A binder for this site on the bacterial endoribonuclease YbeY had to cover exposed aliphatic and aromatic side chains while accommodating the acidic groups scattered around them. Burying the former is usually favorable, but taking water away from a carboxylate is costly unless a polar partner replaces it. None of these minibinders was made or assayed; all structures and outcomes were computed.

Target sequence: MINIILLNEMQLKNIPSQKKFQLWITTTIENIFAKIPEQFSEVCISIIDKETSAELNASYRKKSGPTNVLSFTYDSMPGIEETSLGDLAICAEIVETEAKIQNKKLESHWAHLTVHGFLHLLGYDHIIENDAAMMESLEIEILKKLGIENPYV

Starting binder, 65 residues: MSIIELKAELAYEAWKTYERQLDEARRSPDANSPAGRARIDYLERDVAKYEFLYRRFAYRAAQEQ

A model of the two together, with the target as the first chain:
């Protein structure tokens, strides 16, 4: 079982609950065939501001400006067996802006980006060349089980 | 010391170690070669990653206080 650690340092009120994030991650796990190694028991979701997002995006992806979600796997640290899959750093303001611009329900956009970021954290972005279509199809299937419309059209 | 406090300490040490390696890589004679730029890019990613992880682990540790 993978538990959600939700870090909302800014105490923003218009973000999904920990229960919602947990539902989205659990549904994703139930609908992939890959087994998550038993050592992993958690994933962290960090709600960040635009300044932090832009700093991370520039340093990590060499792109300017804030972005919606960034995924970080954790390296092994000396003396610690890592039990976390990593961190999803999500910028709430960008999620809100994108949902408005794209005419999407805000919660549906949160769910999509969480599922998307989690699949990246599991390594789905490097499995096969041209994996974008396969990853999108998996996201659509998972979101459908959540009652959420296809985010790609 | 709790596990989260230990993670914060180790992340801080990693962050500062990668900062030193980044400074060294930027001063290397091959810094502007393709290999040198690639190493600088990876080190910049590691610096940003461990600074972020340190801040999140430290925040979690303070909440347990």
């Amino acid at each position: 079982m993978i538990n959600i650690i939700l870090l909302n340092e800014m105490q923003l009120k218009n973000i999904p609950s920990q229960k919602k994030f947990q539902l989205w991650i659990t549904t994703t796990i139930e609908n992939i065939f890959a087994k998550i190694p038993e050592q992993f028991s958690e994933v962290c979701i960090s709600i960040i501001d635009k300044e932090t997002s832009a700093e991370l995006n520039a340093s990590y992806r060499k792109k300017s400006g804030p972005t919606n979600v960034l995924s970080f796997t954790y390296d092994s640290m000396p003396g610690i067996e890592e039990t976390s899959l990593g961190d999803l750093a999500i910028c709430a303001e960008i999620v809100e802006t994108e949902a408005k611009i794209q005419n999407k329900k805000l919660e549906s956009h949160w769910a999509h980006l969480t599922v998307h970021g989690f699949l990246h954290l599991l390594g789905y972005d490097h499995i096969i060349e041209n994996d974008a279509a396969m990853m999108e199809s998996l996201e659509i299937e998972i979101l459908k089980k959540l009652g959420i419309e296809n985010p790609y059209v | 010391m709790s596990i989260i406090e230990l993670k914060a300490e180790l992340a801080y040490e990693a962050w500062k170690t990668y900062e030193r390696q980044l400074d060294e890589a930027r001063r290397s004679p091959d810094a502007n070669s393709p290999a040198g730029r690639a190493r600088i890019d990876y080190l910049e990613r590691d610096v940003a990653k461990y600074e972020f992880l340190y801040r999140r682990f430290a925040y979690r540790a303070a909440q347990e206080q």

The first variant, Leu6Trp+Lys7Ala+Leu53Met, changed two binder residues lying against target Ile80, of which Lys7 also paired with target Glu82, and a leucine resting on target Tyr74. This binder was predicted to fall far short of the starting design, which remained the running best. It could not be placed reliably on the target, so the lost salt bridge was only one possible cause.

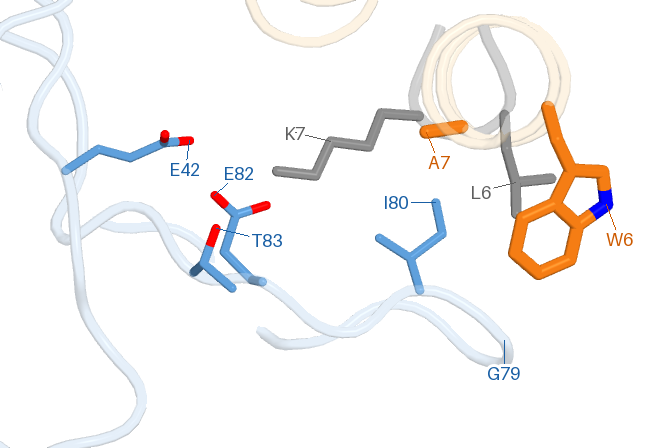
Lys7Ala and Leu6Trp near target Ile80 and Glu82, with old side chains in gray, new ones in orange and target residues in blue. Each close-up shows one of several predicted models, with close polar atoms joined by dashes; the text counts only contacts that most of the models share.

Leu10Ile+Glu44Tyr+Arg60Val altered a contact with target Met77 and Ile80 and replaced the salt-bridge partners of target Lys62 and Glu42. As a result, predicted affinity decreased sharply. No dependable complex emerged, perhaps because two charge pairs were removed at once.

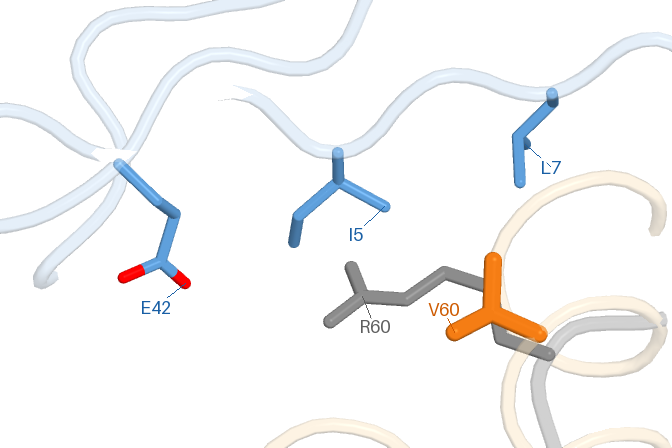
Arg60Val beside target Ile5, Leu7 and Glu42.

In Glu44Ser+Arg45Tyr+Arg56Pro, the original residues had met target Lys62, Tyr60 and the Leu7/Glu9 pair, respectively. The variant gave a large predicted affinity loss and no clear binding mode. Proline lacks a backbone amide hydrogen and may have disrupted the binder's second helix.

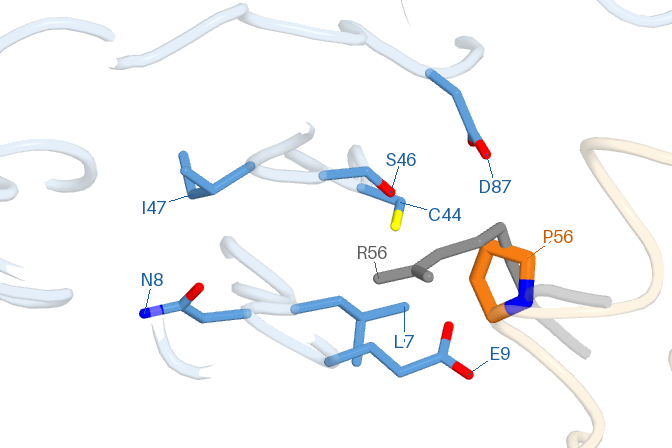
Arg56Pro with target Leu7, Glu9 and Ser46.

Arg45Gln+Phe57Tyr changed the binder residues lying against target Tyr60 and Tyr74. The binder with these mutations roughly matched the running best in predicted affinity and was not kept. Gln45 still touched target Tyr60, and Tyr57 hydrogen-bonded to target Glu82. Other polar links to target Glu82 and Asp75 disappeared, possibly cancelling any benefit.

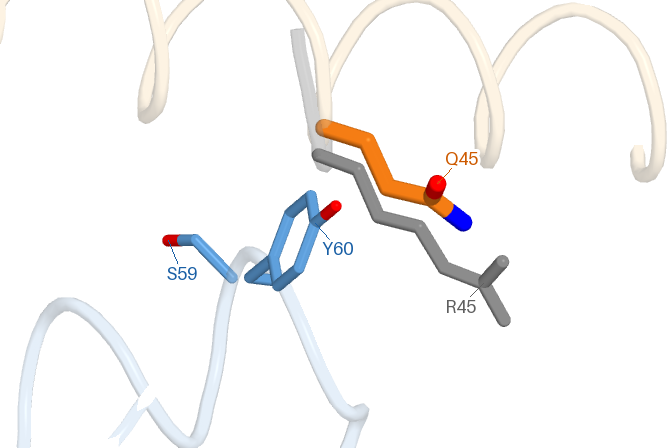
Arg45Gln next to target Ser59 and Tyr60.

Asp41Ser+Glu44His replaced two carboxylates that formed salt bridges with target Lys62. Computed affinity held about level, and the running best stood. Ser41 hydrogen-bonded to that lysine, while His44 only grazed target Ser59, suggesting that these salt bridges were dispensable.

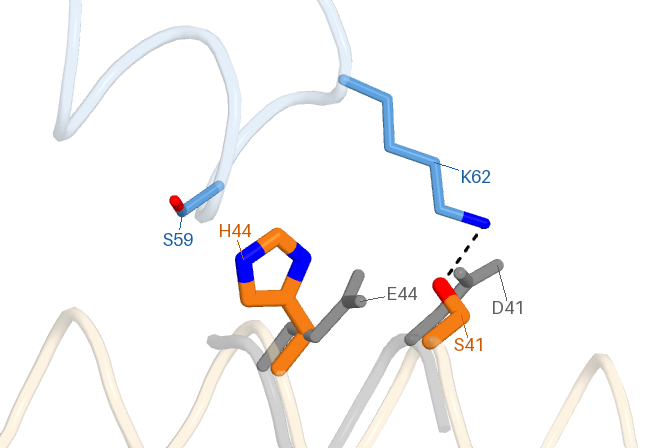
Asp41Ser and Glu44His facing target Ser59 and Lys62.

Ala48Trp+Arg56Ile+Tyr59Asn enlarged an alanine just within reach of target Leu56 and Ser59 and replaced two residues contacting target Leu7 and Glu9. The predicted result was a large affinity loss. The binding geometry was uncertain, but the tryptophan may have lacked room, and isoleucine could not preserve the arginine's salt bridge.

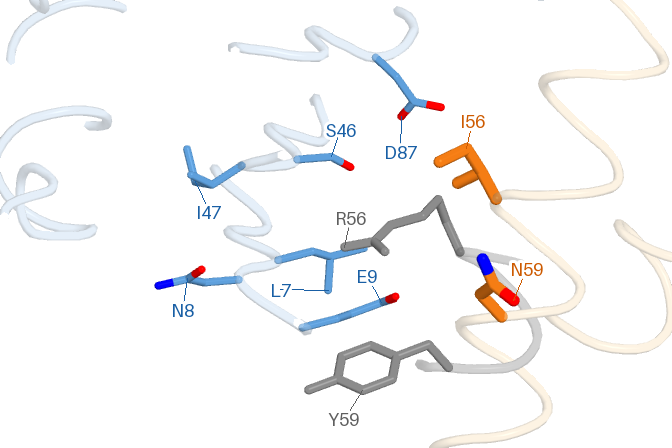
Arg56Ile and Tyr59Asn near target Leu7 and Glu9.

Phe57Tyr+Tyr59Lys changed one ring resting on target Tyr74 and another on target Leu7 and Glu9. This binder was predicted to outbind the running best and took its place. Tyr57 hydrogen-bonded to target Tyr74 and Asp87, and Lys59 formed a salt bridge with target Glu9. The binder also shifted: its Lys7 left target Ile80 and Glu82 for Glu42 and Ser84, and its Tyr18 reached target Asp75. Better pairing with acidic groups probably helped, though Phe57Tyr had brought no gain alongside Arg45Gln.

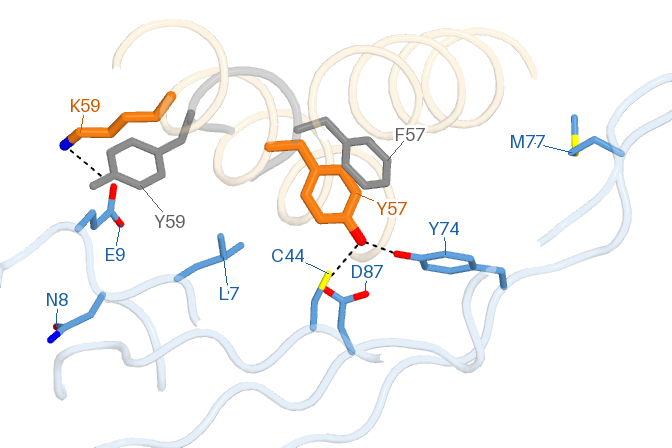
Phe57Tyr and Tyr59Lys with target Leu7, Glu9, Tyr74 and Asp87.

On that background, Tyr18Phe+Ala48Leu+Tyr50Phe removed the hydroxyls of two tyrosines bonded to target Asp75 and enlarged the alanine against target Ser59. Predicted affinity decreased steeply, with no trustworthy placement. Lost hydrogen bonds or crowding at binder position 48 could have been responsible.

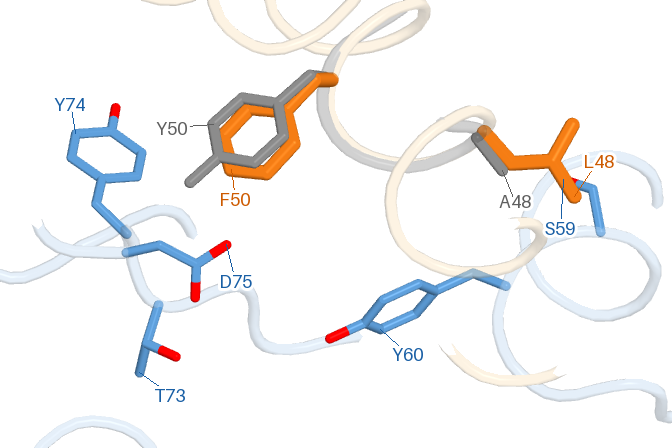
Tyr50Phe and Ala48Leu, overlaid on the earlier design's pose, near target Ser59, Tyr60 and Asp75.

Tyr57Trp+Lys59Met replaced the binder's hydrogen-bond partner for target Tyr74 and Asp87 and its countercharge for target Glu9. The variant showed a large computed affinity loss. Its contacts could not be assigned, but a bulkier ring and a neutral chain were unlikely to reproduce those polar links.

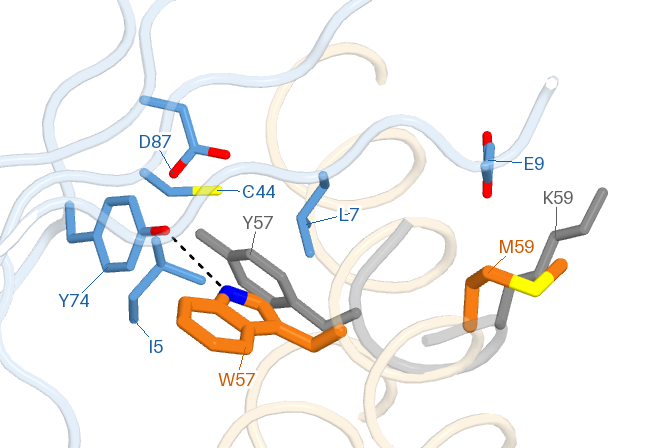
Tyr57Trp and Lys59Met beside target Glu9, Tyr74 and Asp87.

Phe52Met+Tyr57Met+Lys59Ser changed the same two residues, plus a phenylalanine nestled among target Ile48, Thr52, Leu56, Phe72 and Ala89. This binder was predicted to underperform the running best by a wide margin and had no well-defined orientation. Flexible methionines may have been poor substitutes for the rings.

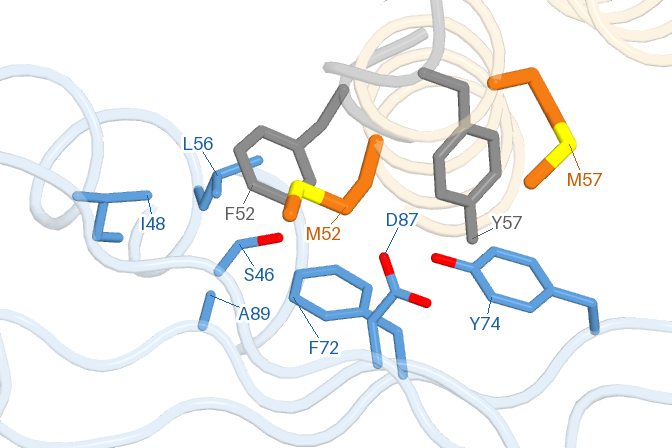
Phe52Met and Tyr57Met among target Ile48, Leu56, Phe72 and Asp87.

Phe52Val+Arg60Ile shortened that phenylalanine and replaced an arginine that lay on target Leu7 and bonded to the backbone of target Leu6. As a result, modelled affinity dropped greatly, leaving no reliable structure. Valine probably underfilled the hydrophobic patch, and both new residues are β-branched, which helices tend to disfavor.

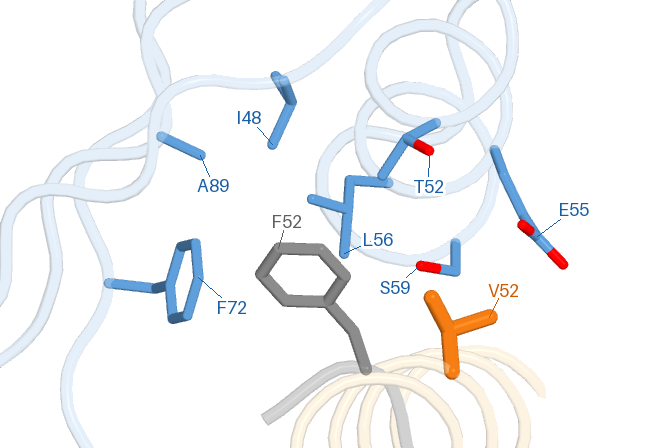
Phe52Val facing target Ile48, Leu56, Phe72 and Ala89.

In Lys7Leu+Arg45Glu+Tyr50Gln, the lysine had paired with target Glu42, the arginine had bonded to the backbone of target Tyr60, and the tyrosine to target Asp75. The prediction was a large affinity loss without a credible complex. Disturbing three polar anchors while making the binder more negative plausibly suited this acidic surface poorly.

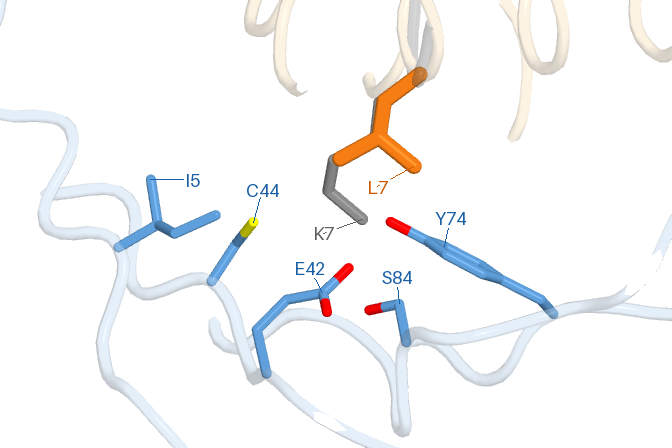
Lys7Leu, superimposed on the earlier design's pose, with target Glu42, Tyr74 and Ser84.

Tyr18Lys+Ala48Tyr+Lys49Thr changed partners of target Asp75 and Ser59, along with a lysine that ran across target Tyr60 and Phe72 to the backbone of Thr73. This binder was expected to bind far more weakly than the running best. Its position was unresolved, though threonine was probably too short to stand in for lysine, and tyrosine may have been too large for the alanine's space.

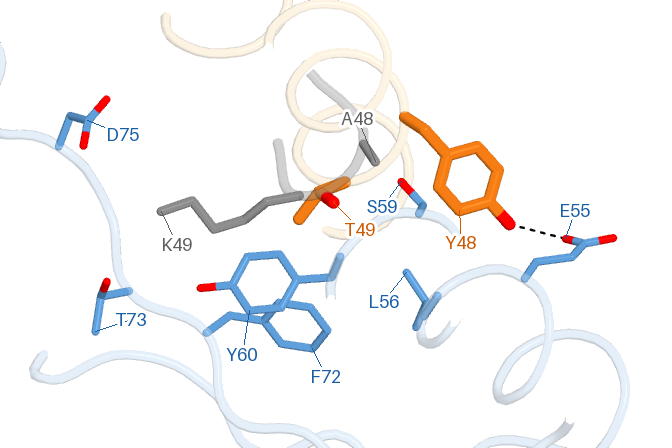
Lys49Thr and Ala48Tyr near target Ser59, Tyr60, Phe72 and Thr73.

Arg45Glu+Lys49Arg altered two binder residues that hydrogen-bonded to the target backbone, at Tyr60 and Thr73. Predicted affinity decreased heavily, and no convincing arrangement was found. Glutamate cannot donate arginine's hydrogen bond, whereas the glutamine tolerated earlier could in principle, but the broader head of Arg49 may also have fitted badly.

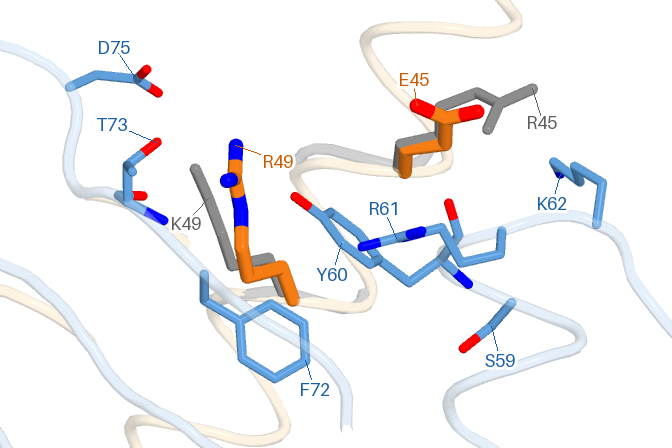
Lys49Arg and Arg45Glu, placed on the earlier design's pose, beside target Tyr60, Lys62 and Thr73.

Ile3Leu+Arg60Lys+Gln63Gly changed two residues that brushed target Glu42 and Glu9, plus the arginine at target Leu6 and Leu7. The variant gave a predicted affinity gain and became the running best. Leu3 settled against target Ile5, Lys60 lay along target Leu7 and Glu9, and Gly63 made no lasting contact. The added hydrophobic contact may have helped, though no mutation was tried alone.

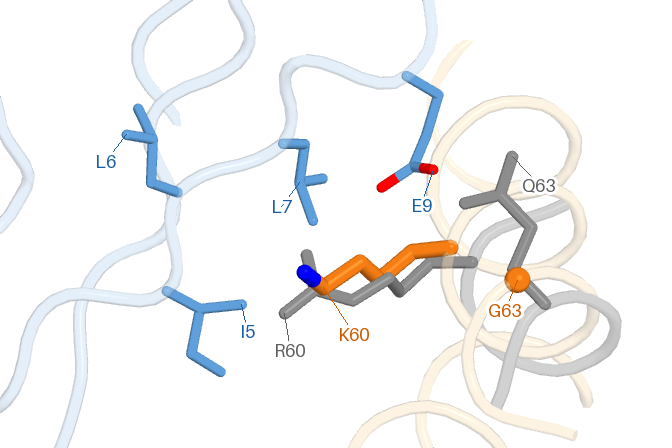
Arg60Lys and Gln63Gly with target Leu6, Leu7 and Glu9.

Tyr18Ile+Tyr50Phe+Leu53Tyr replaced both tyrosines bonded to target Asp75 and the leucine against target Tyr74 and Asp87. This binder was predicted to trail the new running best badly and could not be positioned with confidence. Lost hydrogen bonds were again a plausible cause, as was extra bulk at binder position 53.

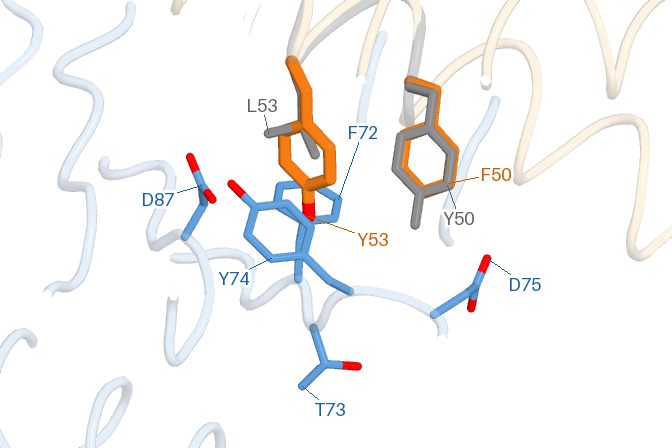
Leu53Tyr and Tyr50Phe, overlaid on the earlier design's pose, near target Tyr74, Asp75 and Asp87.

Leu10Asn+Ala11Asn+Lys60Arg changed a leucine on target Ile80, an alanine with no steady partner, and the lysine along target Leu7 and Glu9. As a result, predicted affinity increased greatly, and all three mutations were carried forward. Asn10 still met target Ile80, and Asn11 skimmed target Tyr74. Arg60 regained its bond to the backbone of target Leu6 and formed a salt bridge with Glu9. Binder Ile4 reached target Ile5 and binder Lys7 paired with target Glu82, while hydrogen bonds to target Tyr74 were lost. Since arginine had been removed during the previous gain, its value may have depended on its neighbors, or the asparagines may have contributed.

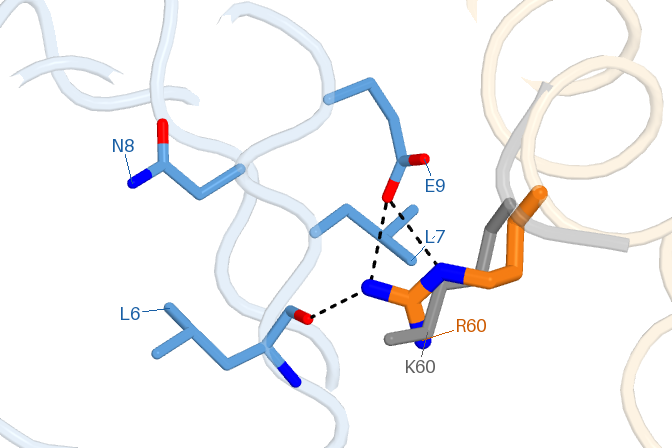
Lys60Arg alongside target Leu6, Leu7 and Glu9.

In Glu13Arg+Tyr18Phe+Arg56Gln, the glutamate had no stable contact, the tyrosine bonded to target Asp75, and the arginine to target Ser46 and the Ile47 backbone. The variant came out near parity in predicted affinity and was not retained. Arg13 stayed unengaged, Phe18 leaned on target Asp75 and Met77, and Gln56 touched target Ser46. The hydroxyl of binder Tyr18 thus seemed dispensable, hinting that earlier losses involving it owed more to accompanying mutations.

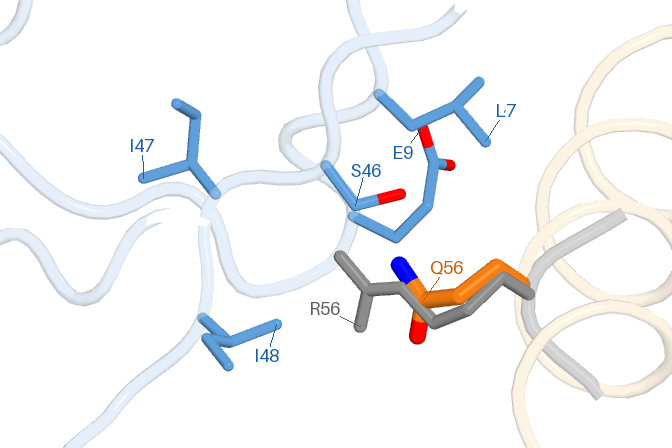
Arg56Gln near target Ser46 and Ile47.

Leu3Glu+Thr17Val+Asn32Asp changed a leucine by then only lightly touching target Ile5, Glu42 and Thr83, and two residues without persistent contacts. This binder was predicted to underperform the running best and was set aside. Glu3 sat close to target Glu42, Val17 met target Met77, and binder Tyr50 lost its packing against target Asp75. Repulsion between the glutamates was a likely contributor.

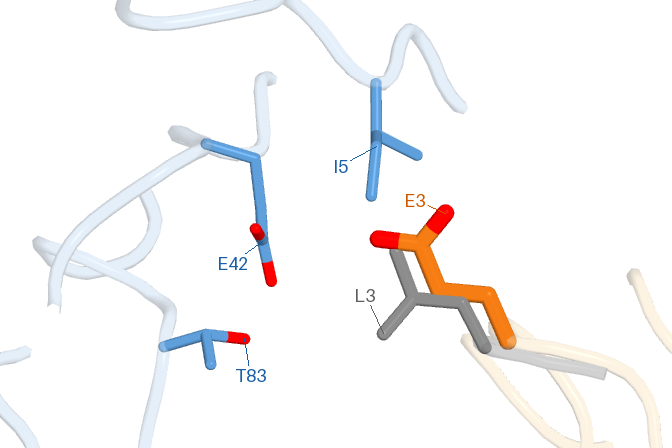
Leu3Glu beside target Ile5, Glu42 and Thr83.

The best design overall was the one produced by Leu10Asn+Ala11Asn+Lys60Arg. Relative to the start it carried Ile3Leu+Leu10Asn+Ala11Asn+Phe57Tyr+Tyr59Lys+Gln63Gly, with a confidently modelled interface and far better predicted binding.

Final sequence: MSLIELKAENNYEAWKTYERQLDEARRSPDANSPAGRARIDYLERDVAKYEFLYRRYAKRAAGEQ

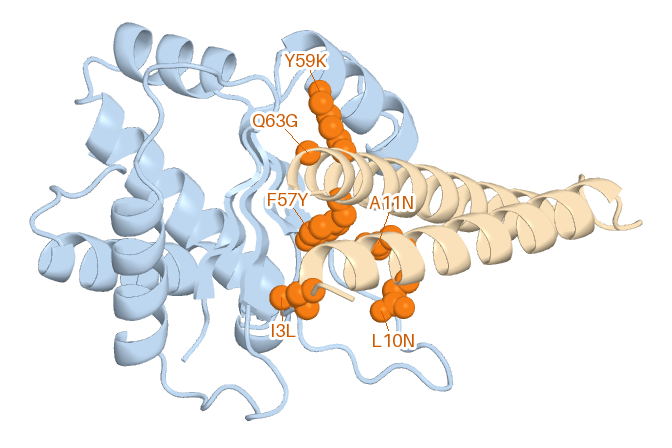
The whole final complex, with the target in pale blue, the binder in pale orange and side chains that differ from the start as orange spheres.

The predictions favored an interface carried mainly by the binder's second helix, although mutations always came in groups, so individual preferences remained inferences. At its center were an aromatic Phe52 against target Ile48, Leu56 and Phe72, an aliphatic Leu53 against target Tyr74, and a small Ala48. Tyrosines at binder positions 50 and 57 combined ring packing with hydrogen bonds to target Asp75 and Asp87. Long, basic side chains surrounded them: Lys7 for target Glu42 and Glu82, Arg45 and Lys49 for the target backbone at Tyr60 and Thr73, and Lys59 and Arg60 near target Glu9.

Binder positions 13, 18, 41, 44, 45 and 56 tolerated certain replacements. The predictions argued against bulk at 48, losing the ring at 52 or the hydroxyl at 50, proline within the second helix, and acidic side chains at 3 or 45.